# Mutating a minibinder against an RNase H domain

The surface this binder covers runs from a pair of helices and the loop between them to an exposed beta strand, and it is studded with arginines. It belongs to an RNase H type-1 domain-containing protein from Sphingomonadaceae, and the sequence here may be just one domain of it.

Target sequence: MNKPTSIWFDGGCRPNPGPIEIAVVIGGIADIRRTGEQGDNEDAEWSALLHALDEARQRGLADIILLGDSLSVIRQAQGRQRGRQPWIDRFRTAAASFERVRLRHVGRKQNLAGIALERMHRGY

Starting minibinder, 66 residues: MTIEDVVWEAGGTLVVEFENGTELPVGYFPASANITNAEIEDAMAAAFEDYPDADDELYRRYRRRR

Co-folded model of the target and the binder:
């Protein structure tokens, strides 16, 4: 019965490695922030994913679909690929309280979070 | 038959959903149990041996890893 909520996430750092910036989009609303953390682009993607889960939890969402454009991070989170186990462990801990969590890969031009992050960099 | 979604359900149950609506439970991986992705990959490969109609590309990848 419950319709899942789609949540887009994207992270990056410029320079790479460097300061992490993330975006999370829920319901057409972008939340963009500089986390204060340092890392490479994969660290930034993981940080964005975890912030998306934190936002979903704060909203009381129970069934979510997380959409990102890093196939590597998506497959690691799904258990289909080895990777950075400390990030994977944090994801599994955060996801465990939800009724259902799905992860889907989207292309960069379809990732609403990535579009929002690029708009910020262009001087908005 | 292809995979539609890979789903984490409450408490750490991992389920594969196929495009035809079939669900394949992979296993129970609670966050408290220090289970690695290598172990989850092995469990996924074993589960796919029970579903020979699963996506051939994914099935071949997991069989080669074993």
């Amino acid at each position: 019965m419950n319709k899942p909520t789609s949540i887009w996430f994207d992270g990056g750092c410029r320079p790479n490695p460097g300061p992490i910036e993330i975006a999370v989009v829920i319901g057409g609303i972008a939340d963009i922030r500089r986390t204060g953390e340092q890392g490479d682009n994969e660290d930034a993607e993981w940080s964005a994913l975890l912030h998306a889960l934190d936002e979903a939890r704060q909203r009381g969402l129970a069934d979510i679909i997380l959409l990102g454009d890093s196939l590597s991070v998506i497959r690691q989170a799904q258990g289909r690929q080895r990777g950075r186990q400390p990030w994977i462990d944090r994801f599994r801990t955060a996801a465990a309280s939800f009724e259902r969590v799905r992860l889907r890969h989207v292309g960069r031009k379809q990732n609403l979070a990535g579009i929002a992050l690029e708009r910020m960099h262009r001087g908005y | 038959m292809t995979i539609e979604d890979v789903v984490w359900e409450a408490g750490g149950t991992l389920v594969v959903e196929f495009e035809n609506g079939t669900e394949l439970p992979v296993g129970y991986f609670p966050a408290s149990a220090n289970i690695t992705n290598a172990e989850i990959e092995d469990a996924m490969a074993a589960a796919f041996e029970d579903y020979p109609d699963a996506d051939d590309e994914l099935y071949r990848r997991y069989r080669r890893r074993r």

The binder's first strand pairs with the target strand spanning Arg100 to Arg104, while its first helix lies against the target loop from Gly79 to Gly83. All structures and outcomes here are computed, not measured. Each variant is built from, and compared with, the best design so far, and mutations always refer to the binder.

## 1. Glutamate 17 to glutamine

Mutating glutamate 17 to glutamine leaves predicted binding about the same. Glu17, on the binder's second strand, forms a salt bridge with target Arg100, which neutral glutamine only grazes. Binder Glu9 loses its bridge to that arginine too, and binder Ala10 and Pro30 lose backbone hydrogen bonds to target Phe98 and Arg92. These contacts appear dispensable. The starting design stays.

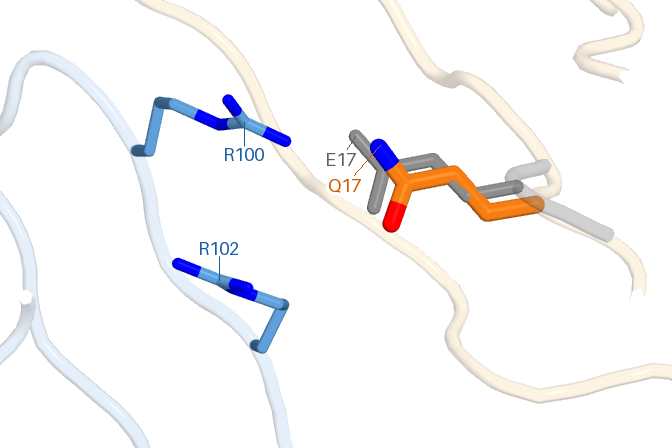
Glutamate 17 (gray) to glutamine (orange), with target Arg100 and Arg102 in blue. Throughout, dashed lines are the polar contacts of just the one model drawn; the discussion ignores those that don't recur across predictions.

## 2. Positions 8, 38 and 40

Tryptophan 8 to leucine, alanine 38 to tryptophan and isoleucine 40 to tyrosine together underperform badly in silico and are dropped. Binder Trp8 had rested against target Phe91 and Arg92 and hydrogen-bonded to the backbone of Ala77. Binder Ala38 had touched target Arg82, and Ile40 target Gly79 and Arg92. The variant cannot be placed reliably. Losing the large ring, crowding the helix face, or both could be responsible.

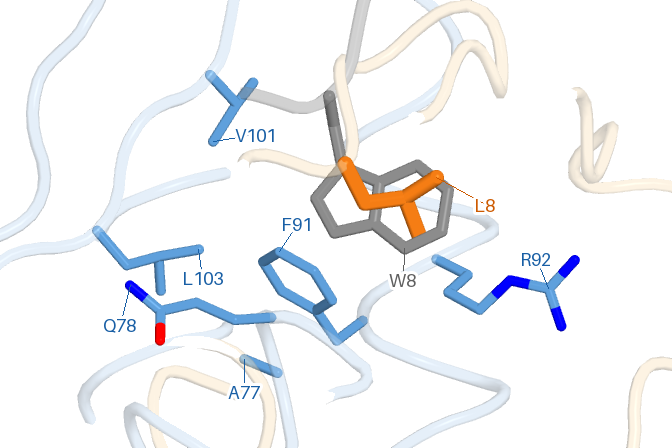
Tryptophan 8 to leucine, overlaid on the earlier pose, near target Ala77, Phe91, Arg92 and Val101.

## 3. Leucine 58 to valine

Changing leucine 58 to valine makes little difference by the score. Neither side chain, on the binder's second helix, keeps a steady hold on the target, which fits a neutral result. Leucine remains.

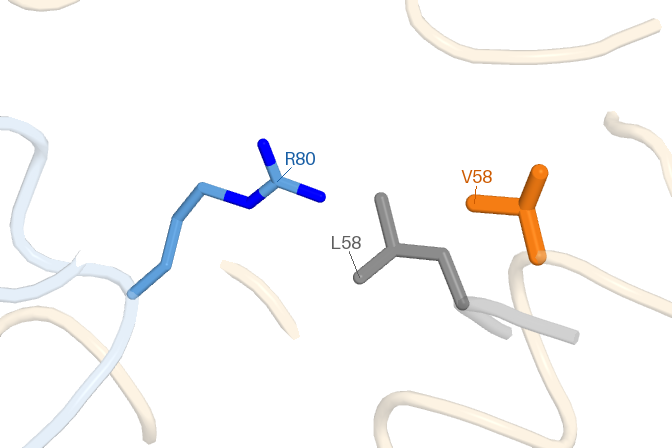
Leucine 58 to valine, with target Arg80.

## 4. Positions 4, 9 and 62

Combining glutamate 4 to glutamine, glutamate 9 to aspartate and tyrosine 62 to methionine gives a variant predicted to bind worse. Binder position 4 gives up a marginal touch on target Arg104, Asp9 retains the bridge to target Arg100, and position 62 has no steady contact either way. Elsewhere, binder Gly11, Pro30 and Ala31 lose contact with target Ala96, Arg92 and Thr93, respectively. Those loops may sit less snugly, but no single mutation can be blamed, and none is kept.

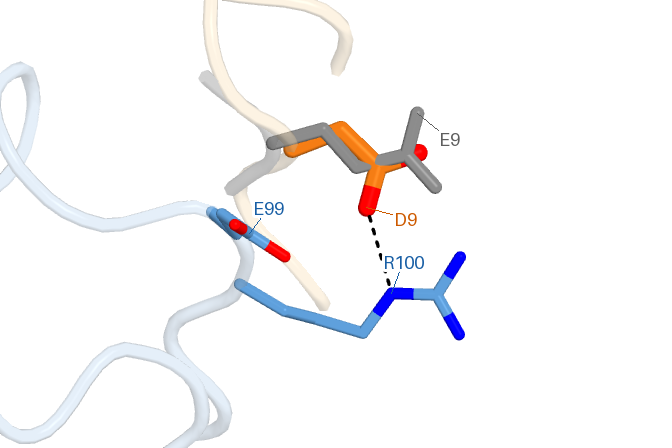
Glutamate 9 to aspartate, beside target Glu99 and Arg100.

## 5. Aspartate 5 to glutamine

Aspartate 5 to glutamine is far inferior by the score and is discarded. On the binder's first strand, Asp5 had leaned on target Arg102 and formed a salt bridge with Arg104. With glutamine, no convincing binding arrangement emerges. This lone change suggests that a short, negative side chain matters beside these arginines.

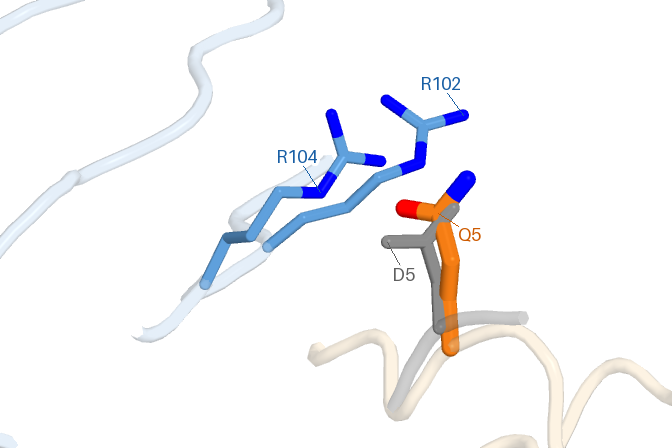
Aspartate 5 to glutamine, beside target Arg102 and Arg104.

## 6. Positions 40, 41 and 58

With isoleucine 40 to serine, glutamate 41 to aspartate and leucine 58 to glutamine, the design is predicted to bind much worse. Binder Ile40 had nestled against target Gly79 and Arg92, while Glu41 touched target Arg80 and engaged both the backbone and the charge of Arg82. The new complex is too uncertain to read. Smaller, polar side chains may leave this helix face underfilled, though the effects cannot be separated. All are dropped.

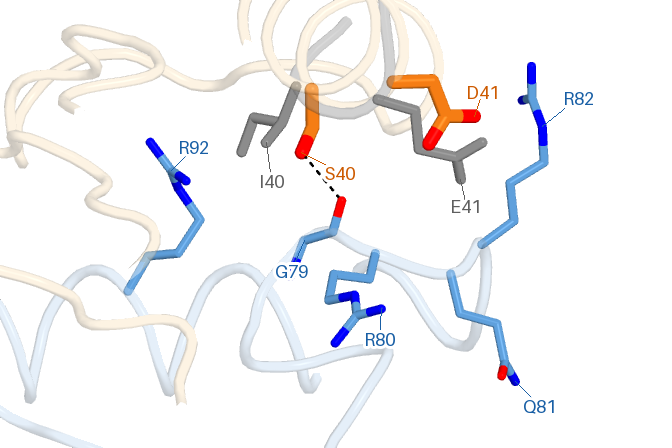
Glutamate 41 to aspartate and isoleucine 40 to serine, with target Gly79 to Arg82 and Arg92.

## 7. Positions 7, 29 and 31

Valine 7 to leucine, phenylalanine 29 to histidine and alanine 31 to glycine jointly underperform by a wide margin in silico. Binder Val7 had lain against target Arg100 and Arg102, the backbone of Phe29 had bonded to target Arg92, and Ala31 had touched target Thr93. No trustworthy placement remains to show what goes astray. Extra bulk on the strand or a floppier loop might contribute. The variant is set aside.

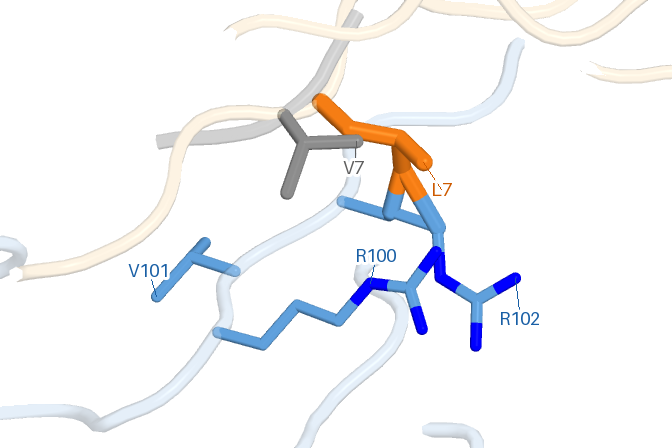
Valine 7 to leucine, beside target Arg100, Val101 and Arg102.

## 8. Valine 6 to threonine

Mutating valine 6 to threonine yields a design that is inferior by the score. Both side chains reach target Gln78 from the binder's first strand. Binder Glu9, Ala10 and Pro30 lose contacts, but the same losses were tolerated in variant 1. A likelier inference is that threonine's hydroxyl suits this spot less well than the methyl it replaces. Valine stays.

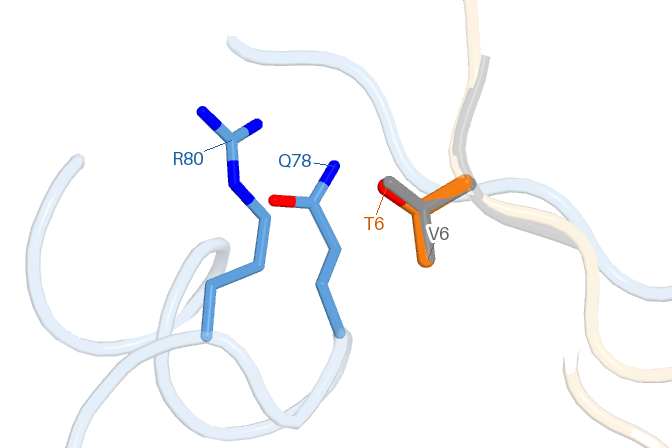
Valine 6 to threonine, near target Gln78 and Arg80.

## 9. Valine 7 to tyrosine

The valine 7 to tyrosine variant is predicted to bind worse and is not retained. Tyrosine still lies against target Arg100 and Arg102, but the surrounding salt bridges rearrange: binder Glu9 and Glu17 release Arg100, while binder Asp5 and Glu17 pair with Arg102. Binder Gly11 also loses its backbone bond to target Ala96. The bulky ring may disturb the fit along the paired strands.

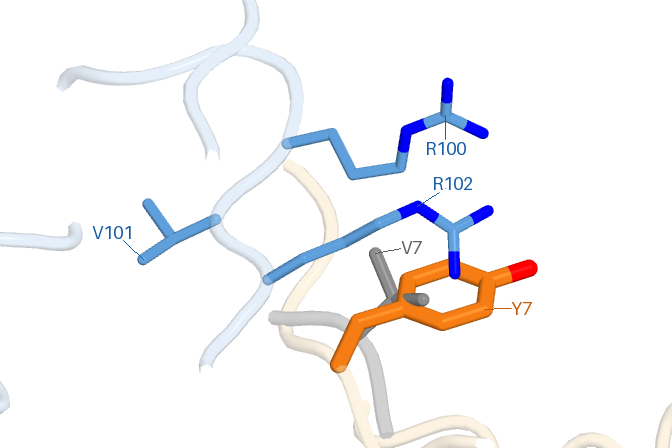
Valine 7 to tyrosine, with target Arg100, Val101 and Arg102.

## 10. Positions 29, 35 and 38

Phenylalanine 29 to tryptophan, isoleucine 35 to arginine and alanine 38 to serine come out roughly level in silico. Binder Trp29 preserves the backbone bond to target Arg92, Arg35 loses its own, and Ser38 merely brushes target Arg82. Other contacts come and go: binder Glu23 gains a bridge to target Arg100, for example, while binder Ala31 leaves target Thr93. Gains and losses may cancel. The starting design is still the best design so far.

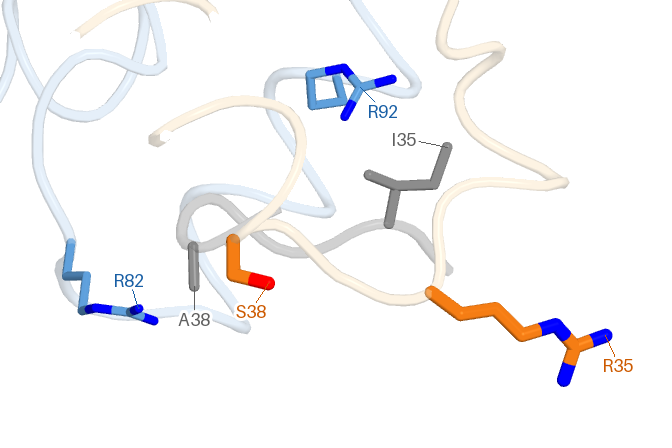
Isoleucine 35 to arginine and alanine 38 to serine, with target Arg82 and Arg92.

## 11. Alanine 10 to leucine

Alanine 10 to leucine is about even by the score. This binder loop residue keeps its backbone hydrogen bonds to target Phe98 and Glu99, and leucine adds packing against both and against Ser97. Touching more surface does not necessarily improve predicted binding. Alanine is retained.

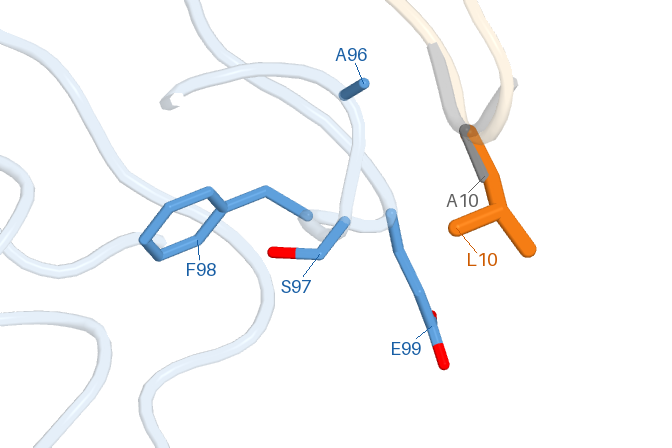
Alanine 10 to leucine, alongside target Ala96 to Glu99.

## 12. Positions 5, 25 and 61

A variant carrying aspartate 5 to phenylalanine, proline 25 to phenylalanine and arginine 61 to proline is predicted to bind far worse. It has no dependable position on the target. Of the replaced residues, only Asp5 had steady contacts, with target Arg102 and Arg104. Its loss echoes variant 5, although proline could also disrupt the binder's second helix. Nothing carries forward.

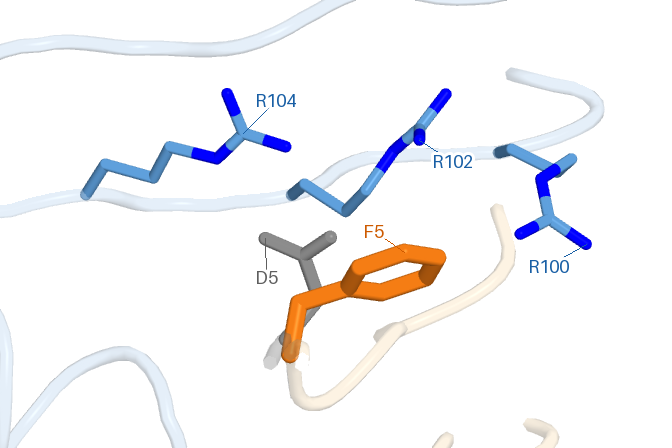
Aspartate 5 to phenylalanine, overlaid on the earlier pose, with target Arg100, Arg102 and Arg104.

## 13. Leucine 58 to glutamate

Leucine 58 to glutamate outperforms the starting design in silico, and this variant becomes the best design so far. Neither residue touches the target steadily, so direct contacts do not explain the gain. Since valine made little difference here, one possibility is that the added negative charge favors an arginine-rich partner from a distance.

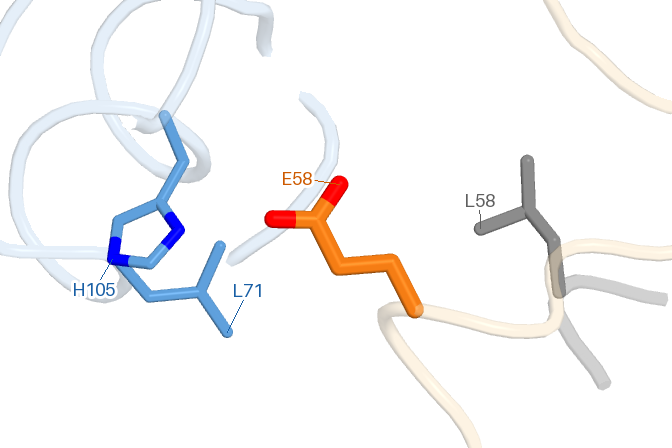
Leucine 58 to glutamate, with the old binder overlaid on the new pose and target Leu71 and His105 shown.

## 14. Positions 7, 9 and 41

Adding valine 7 to alanine, glutamate 9 to arginine and glutamate 41 to valine produces a design that is superior by the score. All three join Glu58 in the best design so far.

Binder Ala7 still touches target Arg100 and Arg102, and Arg9 rests against target Arg100 despite their like charges. Binder Val41 gives up glutamate's salt bridge and hydrogen bond to target Arg82 and fits against Gly79, Gln81 and Arg82. Nearby, binder Asn37 trades a bond to the backbone of target Gln76 for one to Gly83, while on the strand binder Asp5 gains a bridge to target Arg102. A better fit may outweigh the lost charge pairs, but the credit belongs to the combination.

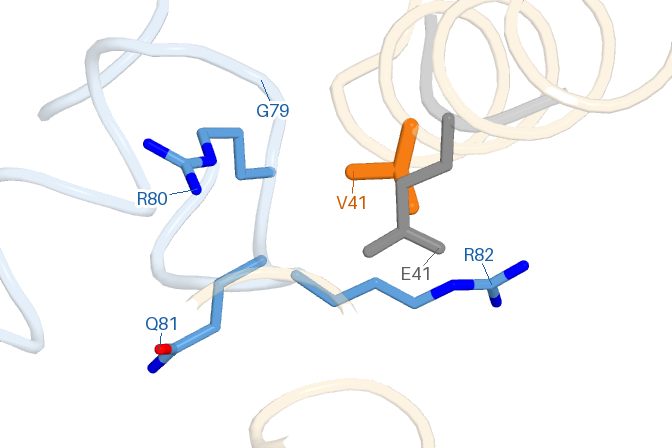
Glutamate 41 to valine, with target Gly79, Arg80, Gln81 and Arg82.

## 15. Positions 3, 31 and 58

Isoleucine 3 to threonine, alanine 31 to methionine and glutamate 58 to histidine together underperform severely in silico and are dropped. In the best design so far, binder Ile3 skims target Arg80, Ala31 sits against target Thr93, and Glu58 now forms a salt bridge with target Arg75. The variant cannot be positioned with confidence. Removing that acid or crowding position 31 could explain the decline.

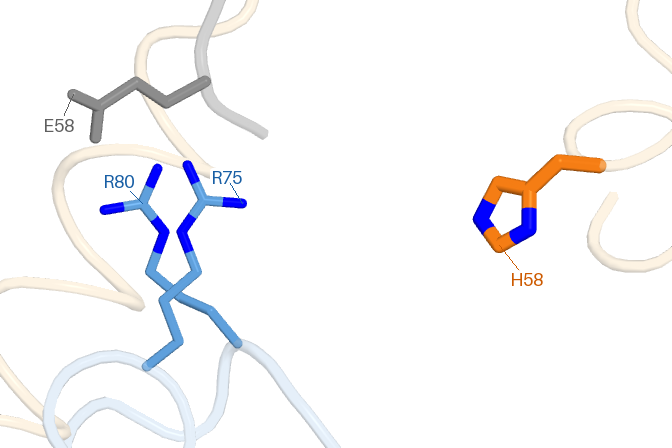
Glutamate 58 to histidine, overlaid on the earlier pose, with target Arg75 and Arg80.

## 16. Tryptophan 8 to arginine

With tryptophan 8 to arginine, the design is predicted to bind much worse, so tryptophan stays. Binder Trp8 had packed against target Phe91 and Arg92, bonded to Ala77 and paired its backbone with Val101. No reliable complex is found with arginine, which probably cannot replace the broad aromatic surface and brings positive charge near target Arg92.

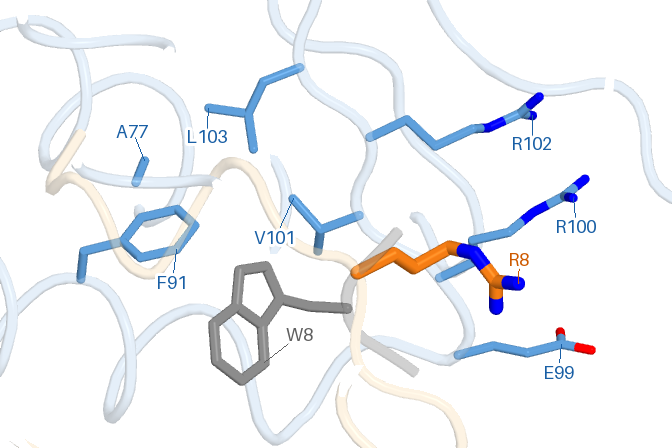
Tryptophan 8 to arginine, overlaid on the earlier pose, near target Ala77, Phe91, Val101 and Leu103.

## What this target wants

The overall best is variant 14, predicted to bind far better than the start. It carries valine 7 to alanine, glutamate 9 to arginine, glutamate 41 to valine and leucine 58 to glutamate.

Final sequence: MTIEDVAWRAGGTLVVEFENGTELPVGYFPASANITNAEIVDAMAAAFEDYPDADDEEYRRYRRRR

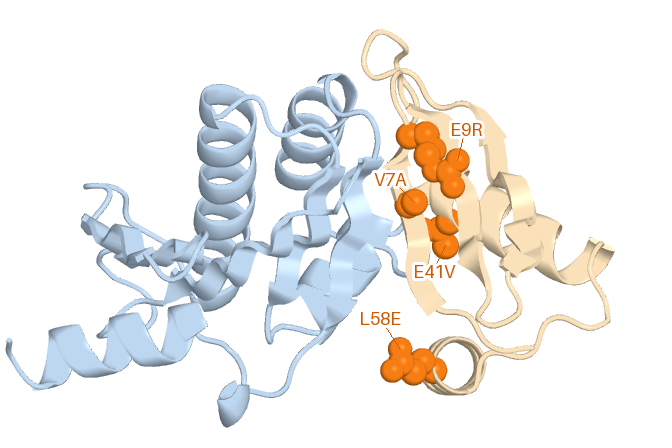
The final complex, with the target pale blue, the binder pale orange and the changed side chains as orange spheres.

The predictions favor a binder strand paired with the target's own, carrying a short acid at position 5 for target Arg102 and Arg104 and tryptophan at position 8 for target Phe91 and Arg92. Between them, they prefer nonpolar valine at 6 and a compact side chain at 7. Salt bridges to target Arg100 appear less important.

On the binder's first helix, the favored design presents Asn37 for hydrogen bonding and hydrophobic Ile40, Val41 and Met44 for packing, though none is tested alone. On the second, the predictions favor glutamate at 58, which ends up paired with target Arg75. They argue against removing the acid at 5, adding a hydroxyl at 6, putting a bulky ring at 7 or giving up the tryptophan at 8.